Mutating a minibinder against Lambovirus Lysin B

The target was Lysin B, a bacteriophage protein from Lambovirus, and the sequence used may represent just one domain of it. The binder was a 64-residue minibinder with three helices.

Target sequence: MDKVNRVVILVARGIGEKLDQNIAMHVAYKARDDIYTVSTPVKVTVKELRWPAEYGPFPKPHSKVSFNDSLETLHSMLNLEVFDDGHTMYFLVGYSGGAAGIGDWLANASPKQKELVLGAVLIADPSTPRGIIPNDPILGEARFGIRGDRPIDHHTVKWICNPDDVICSCPENSPLRLIASATPNAALADMASWGTVLNQMAIRQANLIMRAQIANLMNKKSAQEQVDAIRKQFDVAFRDAYGYIAGDDHVAYPVRGGQKFHPTWSETAAQFIGHKVLSTFRR

Starting binder sequence: MSDFRKLTRKDIFSLFPENYEEERKESLKFLKKFRKKFDLLFDFLYNNGFDPEEFEEIIKKIFS

The predicted pose of the binder on its target:
């Protein structure tokens, strides 16, 4: 800390985003510009980790690069970039798939690597932990990352998640978790297939309940309660899918915030970075 | 760096593949169609009561 004279903001873009012009880069540059409005003993630079950011056929229809292959490349880049030169600390910023990769890397980083990381901001992280987002008001169940809960043992990690963004805020028992694991980018997958799968899952579950009632394994009241529960769960899944596609819930972080248009979620992310840097490296 | 500081809604869509908006619109059409089929199916299940054979005929009718 005492010899640190540079902070590098390392950026990982989301799946399919353009290099150089993406949500996480915008956050990083805003944070750097905000820091430069005041006096600080550290130089702040921004560097994009130029990972493939691919998920099967997206965005390259003929590519065979799996999401895991892309993540391995991103992790190799982080291992090379986070280096102890005696003078540099790193702040990590990821959006969507980039947040998943940064978060996975940091969660498994060595104690030495974690010491070099000043902090991380994970925007729309598909592995956002439980407790970041309130329980679903209709289902009463937890909402967390669609890829599952991934905690990170580090002193400074900020999750920025729109509660309506199903990628980082998915109900615990949503059928969308199964579809997302089978079709890694649901927004760009065949939506006829998505809607068909949701209906097939709902129909099969309802049929099982009705057959159990007819076979006297379940009374009519219990069967109706279970069909109601299935409908409620799938109603929420369709609404979450609508918000993802029509509501821009996963992509509108630069122009949308919680109760107000400002600060936007991107501005909140940038403010967190600036505050951490300035509070750590005082005059 | 001013260009990165003042993103608009239009700028957001430019961060993604050029066909993103068209694929979004088509996906929404199909999701709405299947949501309507979902509503028809569950309205029949909830309100009318039926046996497995009637249920299969309803499924064929809705998804044919």
């Amino acid at each position: 800390m005492d010899k640190v004279n540079r902070v590098v903001i390392l950026v990982a873009r989301g799946i399919g985003e353009k290099l150089d012009q993406n949500i996480a880069m915008h956050v990083a540059y805003k944070a750097r510009d905000d820091i430069y409005t005041v006096s600080t003993p550290v130089k702040v630079t921004v560097k994009e980790l130029r990972w493939p950011a691919e998920y099967g056929p997206f965005p390259k229809p003929h590519s065979k690069v799996s999401f895991n292959d892309s993540l391995e490349t991103l992790h190799s880049m982080l291992n090379l970039e986070v280096f102890d030169d005696g003078h540099t600390m790193y702040f990590l910023v990821g959006y969507s798939g980039g947040a998943a990769g940064i978060g996975d890397w940091l969660a498994n980083a060595s104690p030495k690597q974690k010491e070099l990381v000043l902090g991380a901001v994970l925007i729309a992280d598909p592995s956002t932990p439980r407790g970041i987002i309130p329980n679903d008001p209709i289902l009463g169940e937890a909402r967390f990352g669609i890829r599952g809960d991934r905690p990170i043992d580090h002193h400074t990690v900020k999750w920025i998640c729109n509660p309506d963004d199903v990628i980082c805020s998915c109900p615990e028992n949503s059928p969308l978790r199964l579809i997302a694991s089978a079709t890694p980018n649901a927004a760009l997958a065949d939506m006829a297939s998505w809607g068909t799968v949701l209906n097939q899952m709902a129909i099969r579950q309802a049929n099982l309940i009705m057959r159990a009632q007819i076979a006297n394994l379940m009374n009519k009241k219990s069967a109706q309660e279970q069909v109601d529960a299935i409908r409620k769960q799938f109603d929420v899944a369709f609404r979450d899918a609508y918000g993802y596609i029509a509501g821009d819930d996963h992509v509108a972080y630069p122009v949308r915030g919680g109760q107000k248009f400002h600060p936007t979620w991107s501005e909140t992310a940038a403010q967190f970075i600036g505050h951490k840097v300035l509070s750590t490296f005082r005059r | 760096m001013s260009d990165f500081r003042k993103l608009t809604r239009k700028d957001i869509f430019s961060l993604f593949p050029e066909n993103y908006e068209e694929e979004r619109k088509e996906s929404l059409k199909f999701l709405k169609k299947f949501r309507k089929k979902f509503d028809l199916l569950f309205d029949f299940l909830y309100n009318n009561g039926f046996d497995p054979e009637e249920f299969e005929e309803i499924i064929k009718k809705i998804f044919s």

The site was mostly helical. The binder's second helix lay along a hydrophobic stretch of the target that included Met191, Ala202, Phe238, Tyr242 and Ile245, with charged Arg231 and Asp235 alongside. Its first helix met target loops around Lys18 and Asp248, and its third reached the target's Ile203 and Ile214. Every structure and binding effect described here is a computed prediction, not a measurement.

Variant 1. Phe38→Ser with Phe50→Trp was computed to be positive for binding, compared with the starting design. In the binder's second helix, Phe38 had rested against target Ala202, Arg231, Phe234 and Phe238. The small, polar serine kept Phe238 and formed a hydrogen bond to target Asn199, while binder Leu41 gained contact with Ala202 and Ala206. In a binder loop, Phe50 had only grazed target Met210, whereas tryptophan spread across Ile209, Met210, Gln213 and Ala223. Its larger ring plausibly covered greasy surface that phenylalanine could not reach, though either mutation may have driven the gain. Both were carried forward.

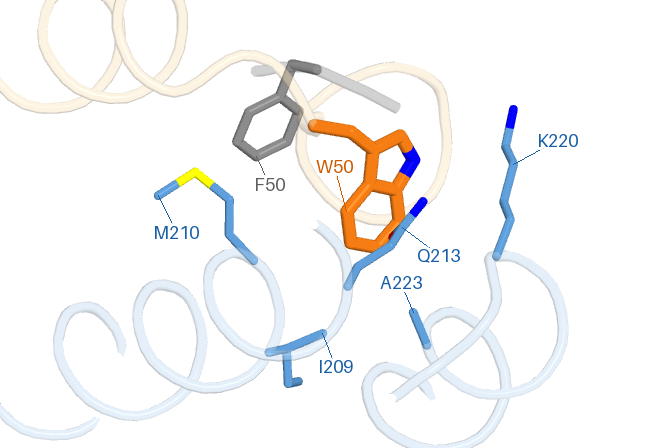
Phe50→Trp near target Ile209, Met210, Gln213 and Ala223, with the old binder laid onto the new pose, the old side chain gray, the new one orange and target residues blue. Throughout, dashed lines are the polar contacts of just the one model drawn; the text counts only contacts that most of the models share.

Variant 2. For Phe16→Gln with Leu31→Phe, binding was expected to be weaker than that of the best design so far. Glutamine in the loop after the binder's first helix kept target Val251 but lost Glu17, and neighboring Leu15 lost its backbone hydrogen bond to target Lys18. Phe31 retained leucine's partners, target Phe238, Ala241, Tyr242 and Ile245, and added Leu198. A loosened loop may have outweighed that extra contact, or the ring may have fitted less comfortably. Neither mutation was kept.

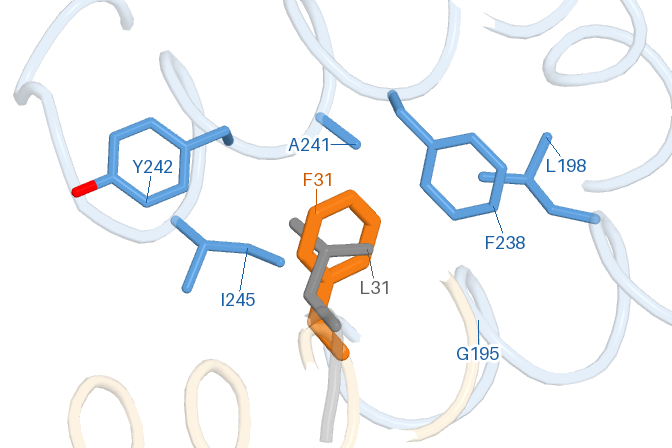
Leu31→Phe among target Leu198, Phe238, Ala241, Tyr242 and Ile245.

Variant 3. With Arg24→Lys, Ser27→Ala and Phe34→Ala, recognition of the target was predicted to deteriorate sharply. All three sat in the binder's second helix. Arg24 had formed a salt bridge with target Asp248 and a hydrogen bond to the Ala246 backbone, Ser27 had hydrogen-bonded to the Ala192 backbone, and Phe34 had covered Gly195, Thr196 and Asn199. The variant could not be placed reliably on the target. Lysine offers fewer hydrogen-bonding options than arginine and alanine lacks serine's hydroxyl, so lost polar anchoring is one possible explanation. The mutations were dropped.

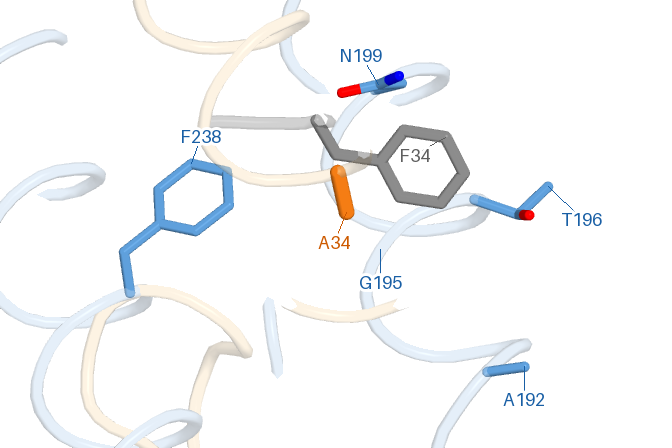
Phe34→Ala near target Gly195, Thr196, Asn199 and Phe238, with the variant laid onto the earlier pose.

Variant 4. For Ser14→Gln, Phe34→Asn and Arg35→Phe, the predicted affinity declined steeply. Binder Ser14 had made a backbone hydrogen bond to target Lys18, and Arg35 had paired with target Asp235 while leaning on Phe238. No dependable complex emerged, so the new contacts were unknown. Phenylalanine cannot replace a salt bridge, and asparagine is relatively unfavorable in a helix, so either may have contributed. None of the three was retained.

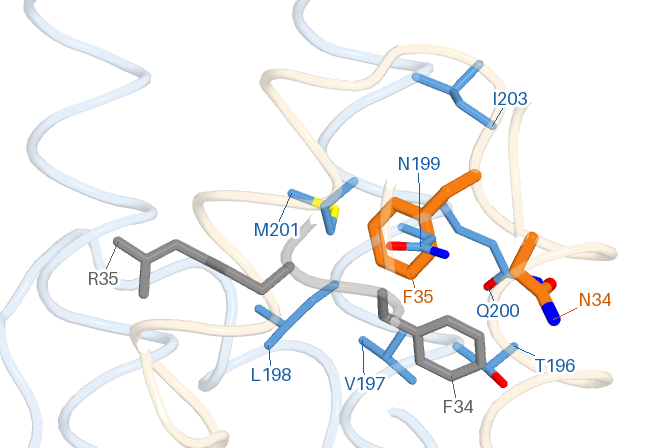
Phe34→Asn and Arg35→Phe with target Thr196, Leu198, Asn199 and Ile203, the variant laid onto the earlier pose.

Variant 5. Asp43→Tyr with Asn47→Asp was computed to be negative for binding, relative to the best design so far. Late in the binder's second helix, Asp43 had formed a salt bridge with target Arg231, while Asn47 had merely brushed target Lys220. Neither replacement held a lasting contact. Removing the negative charge opposite Arg231 seemed the likelier cost, and the pair was discarded.

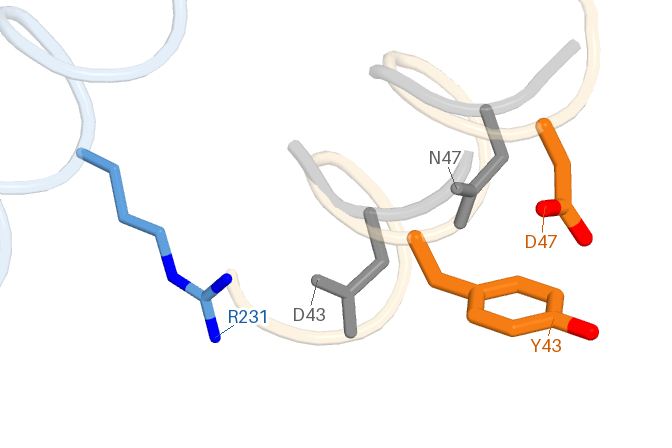
Asp43→Tyr and Asn47→Asp, shown with target Arg231.

Variant 6. For Arg9→Lys with Asp43→Gln, the expectation was weaker binding than for the best design so far. In the binder's first helix, lysine preserved arginine's salt bridge to target Asp248. Glutamine, polar but neutral, did not stay engaged with target Arg231, and binder Ser27 also lost its hydrogen bond to the target's Ala192 backbone. Suspicion again fell on position 43, and neither mutation was kept.

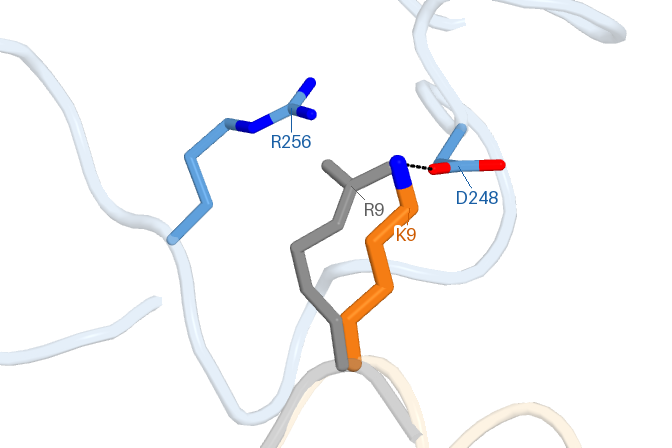
Arg9→Lys beside target Asp248 and Arg256.

Variant 7. With Lys37→Gln and Asp43→Tyr, modelled recognition of the target deteriorated. Position 37, in the binder's second helix, only skimmed target Asn199 with either side chain. Tyrosine again gave up the Arg231 salt bridge and found no stable partner. The same result with a different companion mutation strengthened the case for Asp43, and both mutations were dropped.

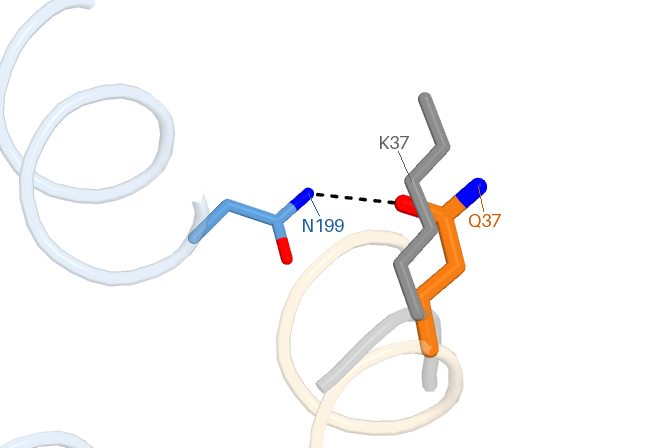
Lys37→Gln next to target Asn199.

Variant 8. For Ser27→Asn, Tyr46→Trp and Phe63→Arg, the predicted affinity held about steady. Binder Asn27 preserved serine's hydrogen bond to the target's Ala192 backbone. Trp46 kept tyrosine's contacts with target Gln224 and Val227 and added a hydrogen bond to Asp228. In the binder's third helix, Phe63 had lain against target Asn199 and Ile203, but arginine scarcely reached Ile203. Gains and losses may have cancelled, or each may have been small. The best design so far stayed unchanged.

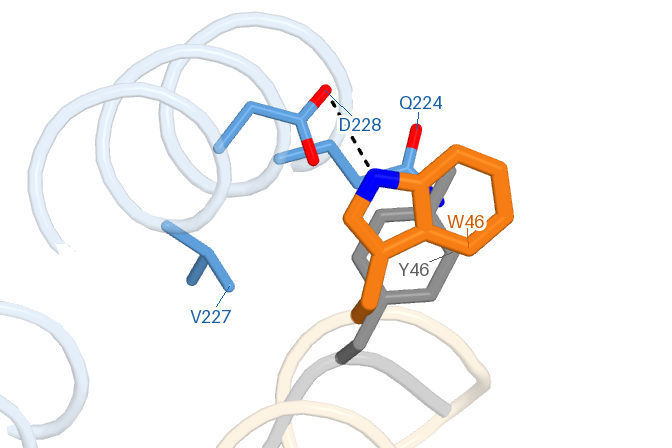
Tyr46→Trp beside target Gln224, Val227 and Asp228.

Variant 9. Met1→Lys, Phe4→Leu and Tyr20→Asp together were computed to be strongly negative for binding. In the binder's opening loop, Met1 had been marginal, but Phe4 had nestled against target His26 and Lys30. Tyr20, in the second helix, had touched target Met191. The variant's position on the target was uncertain. Losing both aromatic rings and putting a charge near a greasy methionine could explain the drop. Nothing was carried forward.

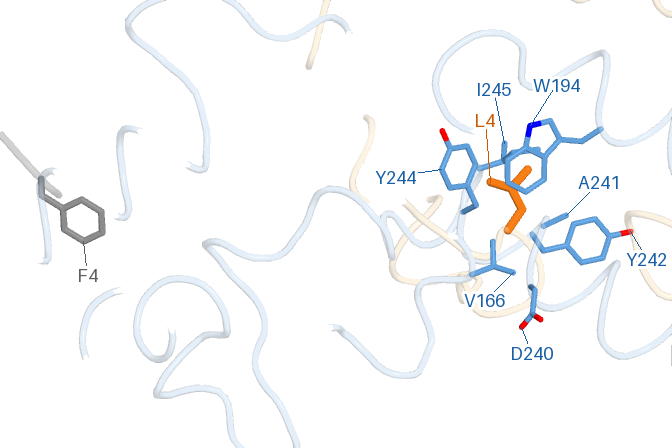
Phe4→Leu with target Trp194, Ala241, Tyr242 and Ile245, the variant laid onto the earlier pose.

Variant 10. For Met1→Phe with Asp43→Asn, binding was expected to be weaker than that of the best design so far. Where binder Met1 had just grazed target Arg32, phenylalanine settled against Gln21, Met25, His26 and Tyr29. Asparagine, close to aspartate in shape, still hydrogen-bonded to target Arg231 but could not form a salt bridge. This suggested that the charge itself mattered, more than added contact at the chain's end. Neither mutation was kept.

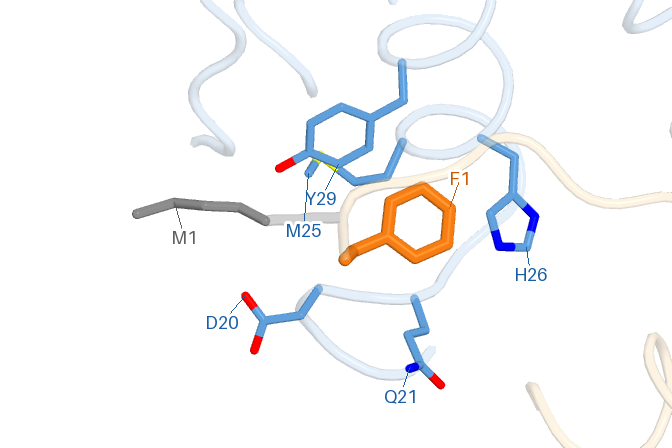
Met1→Phe near target Gln21, Met25, His26 and Tyr29, with the old binder laid onto the new pose.

Variant 11. With Glu23→Tyr, Leu28→Ala and Leu31→Asp, recognition was predicted to deteriorate greatly. In the binder's second helix, Glu23 had hardly met the target, but Leu28 had covered target Tyr242 and Ala246, and Leu31 had sat among Phe238, Ala241, Tyr242 and Ile245. No trustworthy binding arrangement was found. Shrinking one leucine and making the other charged probably spoiled this hydrophobic patch, since burying an unpaired carboxylate is costly. The variant was set aside.

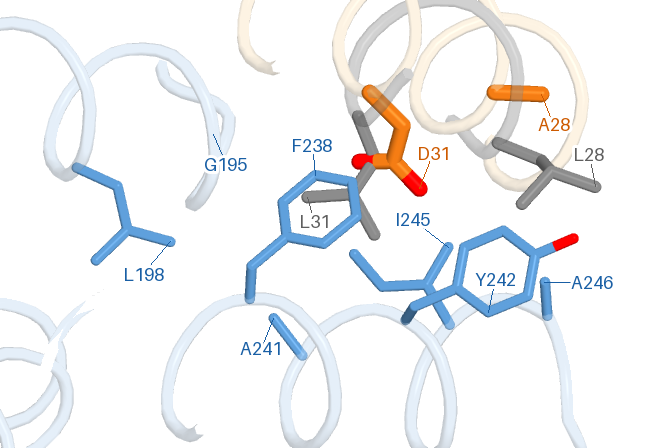
Leu31→Asp and Leu28→Ala facing target Phe238, Ala241, Tyr242, Ile245 and Ala246.

Variant 12. For Phe4→Tyr, Arg9→Ile and Phe34→Ala, the predicted affinity improved. Binder Tyr4 kept the contacts with target His26 and Lys30 and gained a backbone hydrogen bond to Asp33, while neighboring Arg5 gained one to His26. Ile9 rested against target Asp248 without a salt bridge, though binder Arg24 still supplied one. Ala34 kept target Gly195, lost Thr196, reached Phe238 and made a backbone hydrogen bond to Asn199. Small, helix-friendly alanine may have let the helices sit snugly, but no mutation could be credited alone. Its presence here suggested that variant 3 had suffered from its other mutations, or from the combination. All three were carried forward.

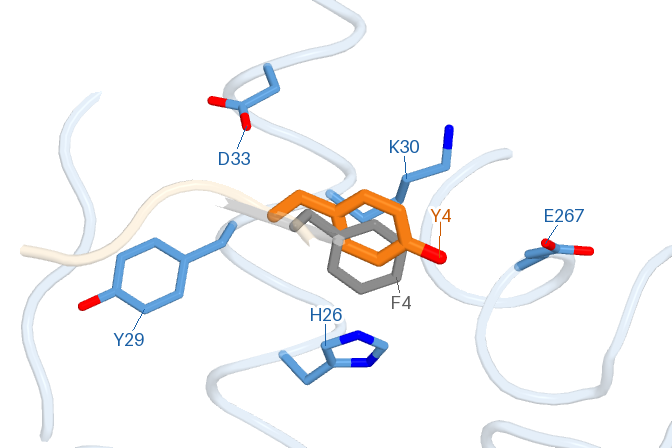
Phe4→Tyr near target His26, Tyr29, Lys30 and Asp33.

Variant 13. Pro17→Ala, Arg35→Leu and Lys37→Tyr were computed to be strongly negative for binding, against the new best design. Binder Pro17 and Lys37 had only fleeting contact with target Gly16 and Asn199, respectively, whereas Arg35 had bridged to Asp235. The complex could not be modelled with confidence. As in variant 4, a hydrophobic residue at 35 removed that charge pair, a plausible shared cause, although losing proline may also have loosened its loop. The mutations were dropped.

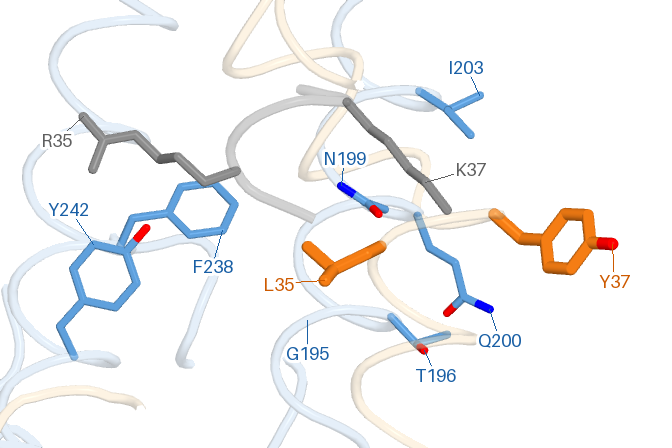
Arg35→Leu and Lys37→Tyr with target Asn199, Ile203, Phe238 and Tyr242, the variant laid onto the earlier pose.

Variant 14. For Lys6→Phe, Leu28→Tyr and Ala34→Ile, binding was expected to be far weaker than that of the best design so far. Binder Lys6 had been peripheral, near target His262 and Glu267, while Leu28 and Ala34 had lain directly against target helices. The variant had no well-defined placement. Tyrosine may have crowded target Tyr242 and Ala246. Size alone would not explain trouble at 34, where phenylalanine had fitted, but isoleucine's branching near the backbone might. None was kept.

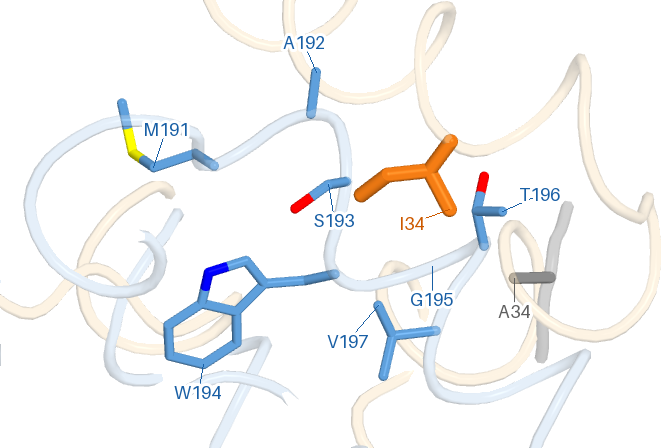
Ala34→Ile with target Ala192, Trp194, Gly195 and Thr196, the variant laid onto the earlier pose.

The best design overall was variant 12, carrying Phe4→Tyr, Arg9→Ile, Phe34→Ala, Phe38→Ser and Phe50→Trp. It was predicted to bind far better than the starting design, with a confidently modelled interface.

Final binder sequence: MSDYRKLTIKDIFSLFPENYEEERKESLKFLKKARKKSDLLFDFLYNNGWDPEEFEEIIKKIFS

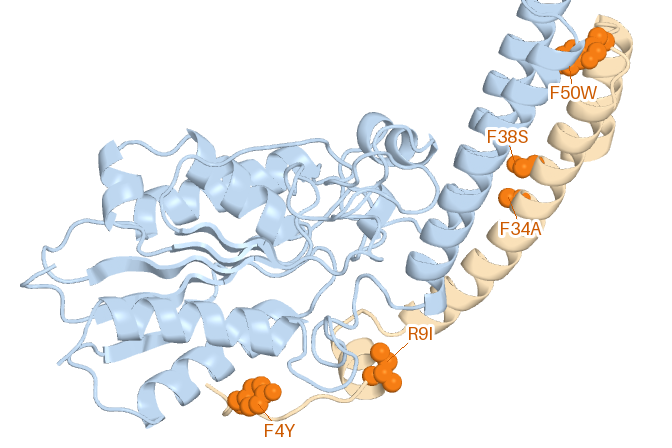
The whole final complex, with the target pale blue, the binder pale orange and side chains that differ from the start as orange spheres.

Although mutations were always tested in groups, the predictions favored a binder whose second helix combined hydrophobic fit with charge pairing. That meant leucines at 28 and 31 against the target's Phe238 and Tyr242 patch, and Phe42 against target Ala202, Ile230 and Phe234. It also meant Asp43 opposite target Arg231, Arg35 opposite Asp235 and Arg24 opposite Asp248. Small residues at binder positions 34 and 38 suited the surface around target Asn199, and a hydrogen-bond donor at 27 suited the Ala192 backbone. Toward the ends, the predictions favored an aromatic ring at 4 beside target His26 and tryptophan at 50 beside Ile209 and Met210. They argued against neutralizing binder Asp43 or Arg35, putting a charge at 31, greatly resizing Leu28, or expecting extra contacts to make up for a lost anchor.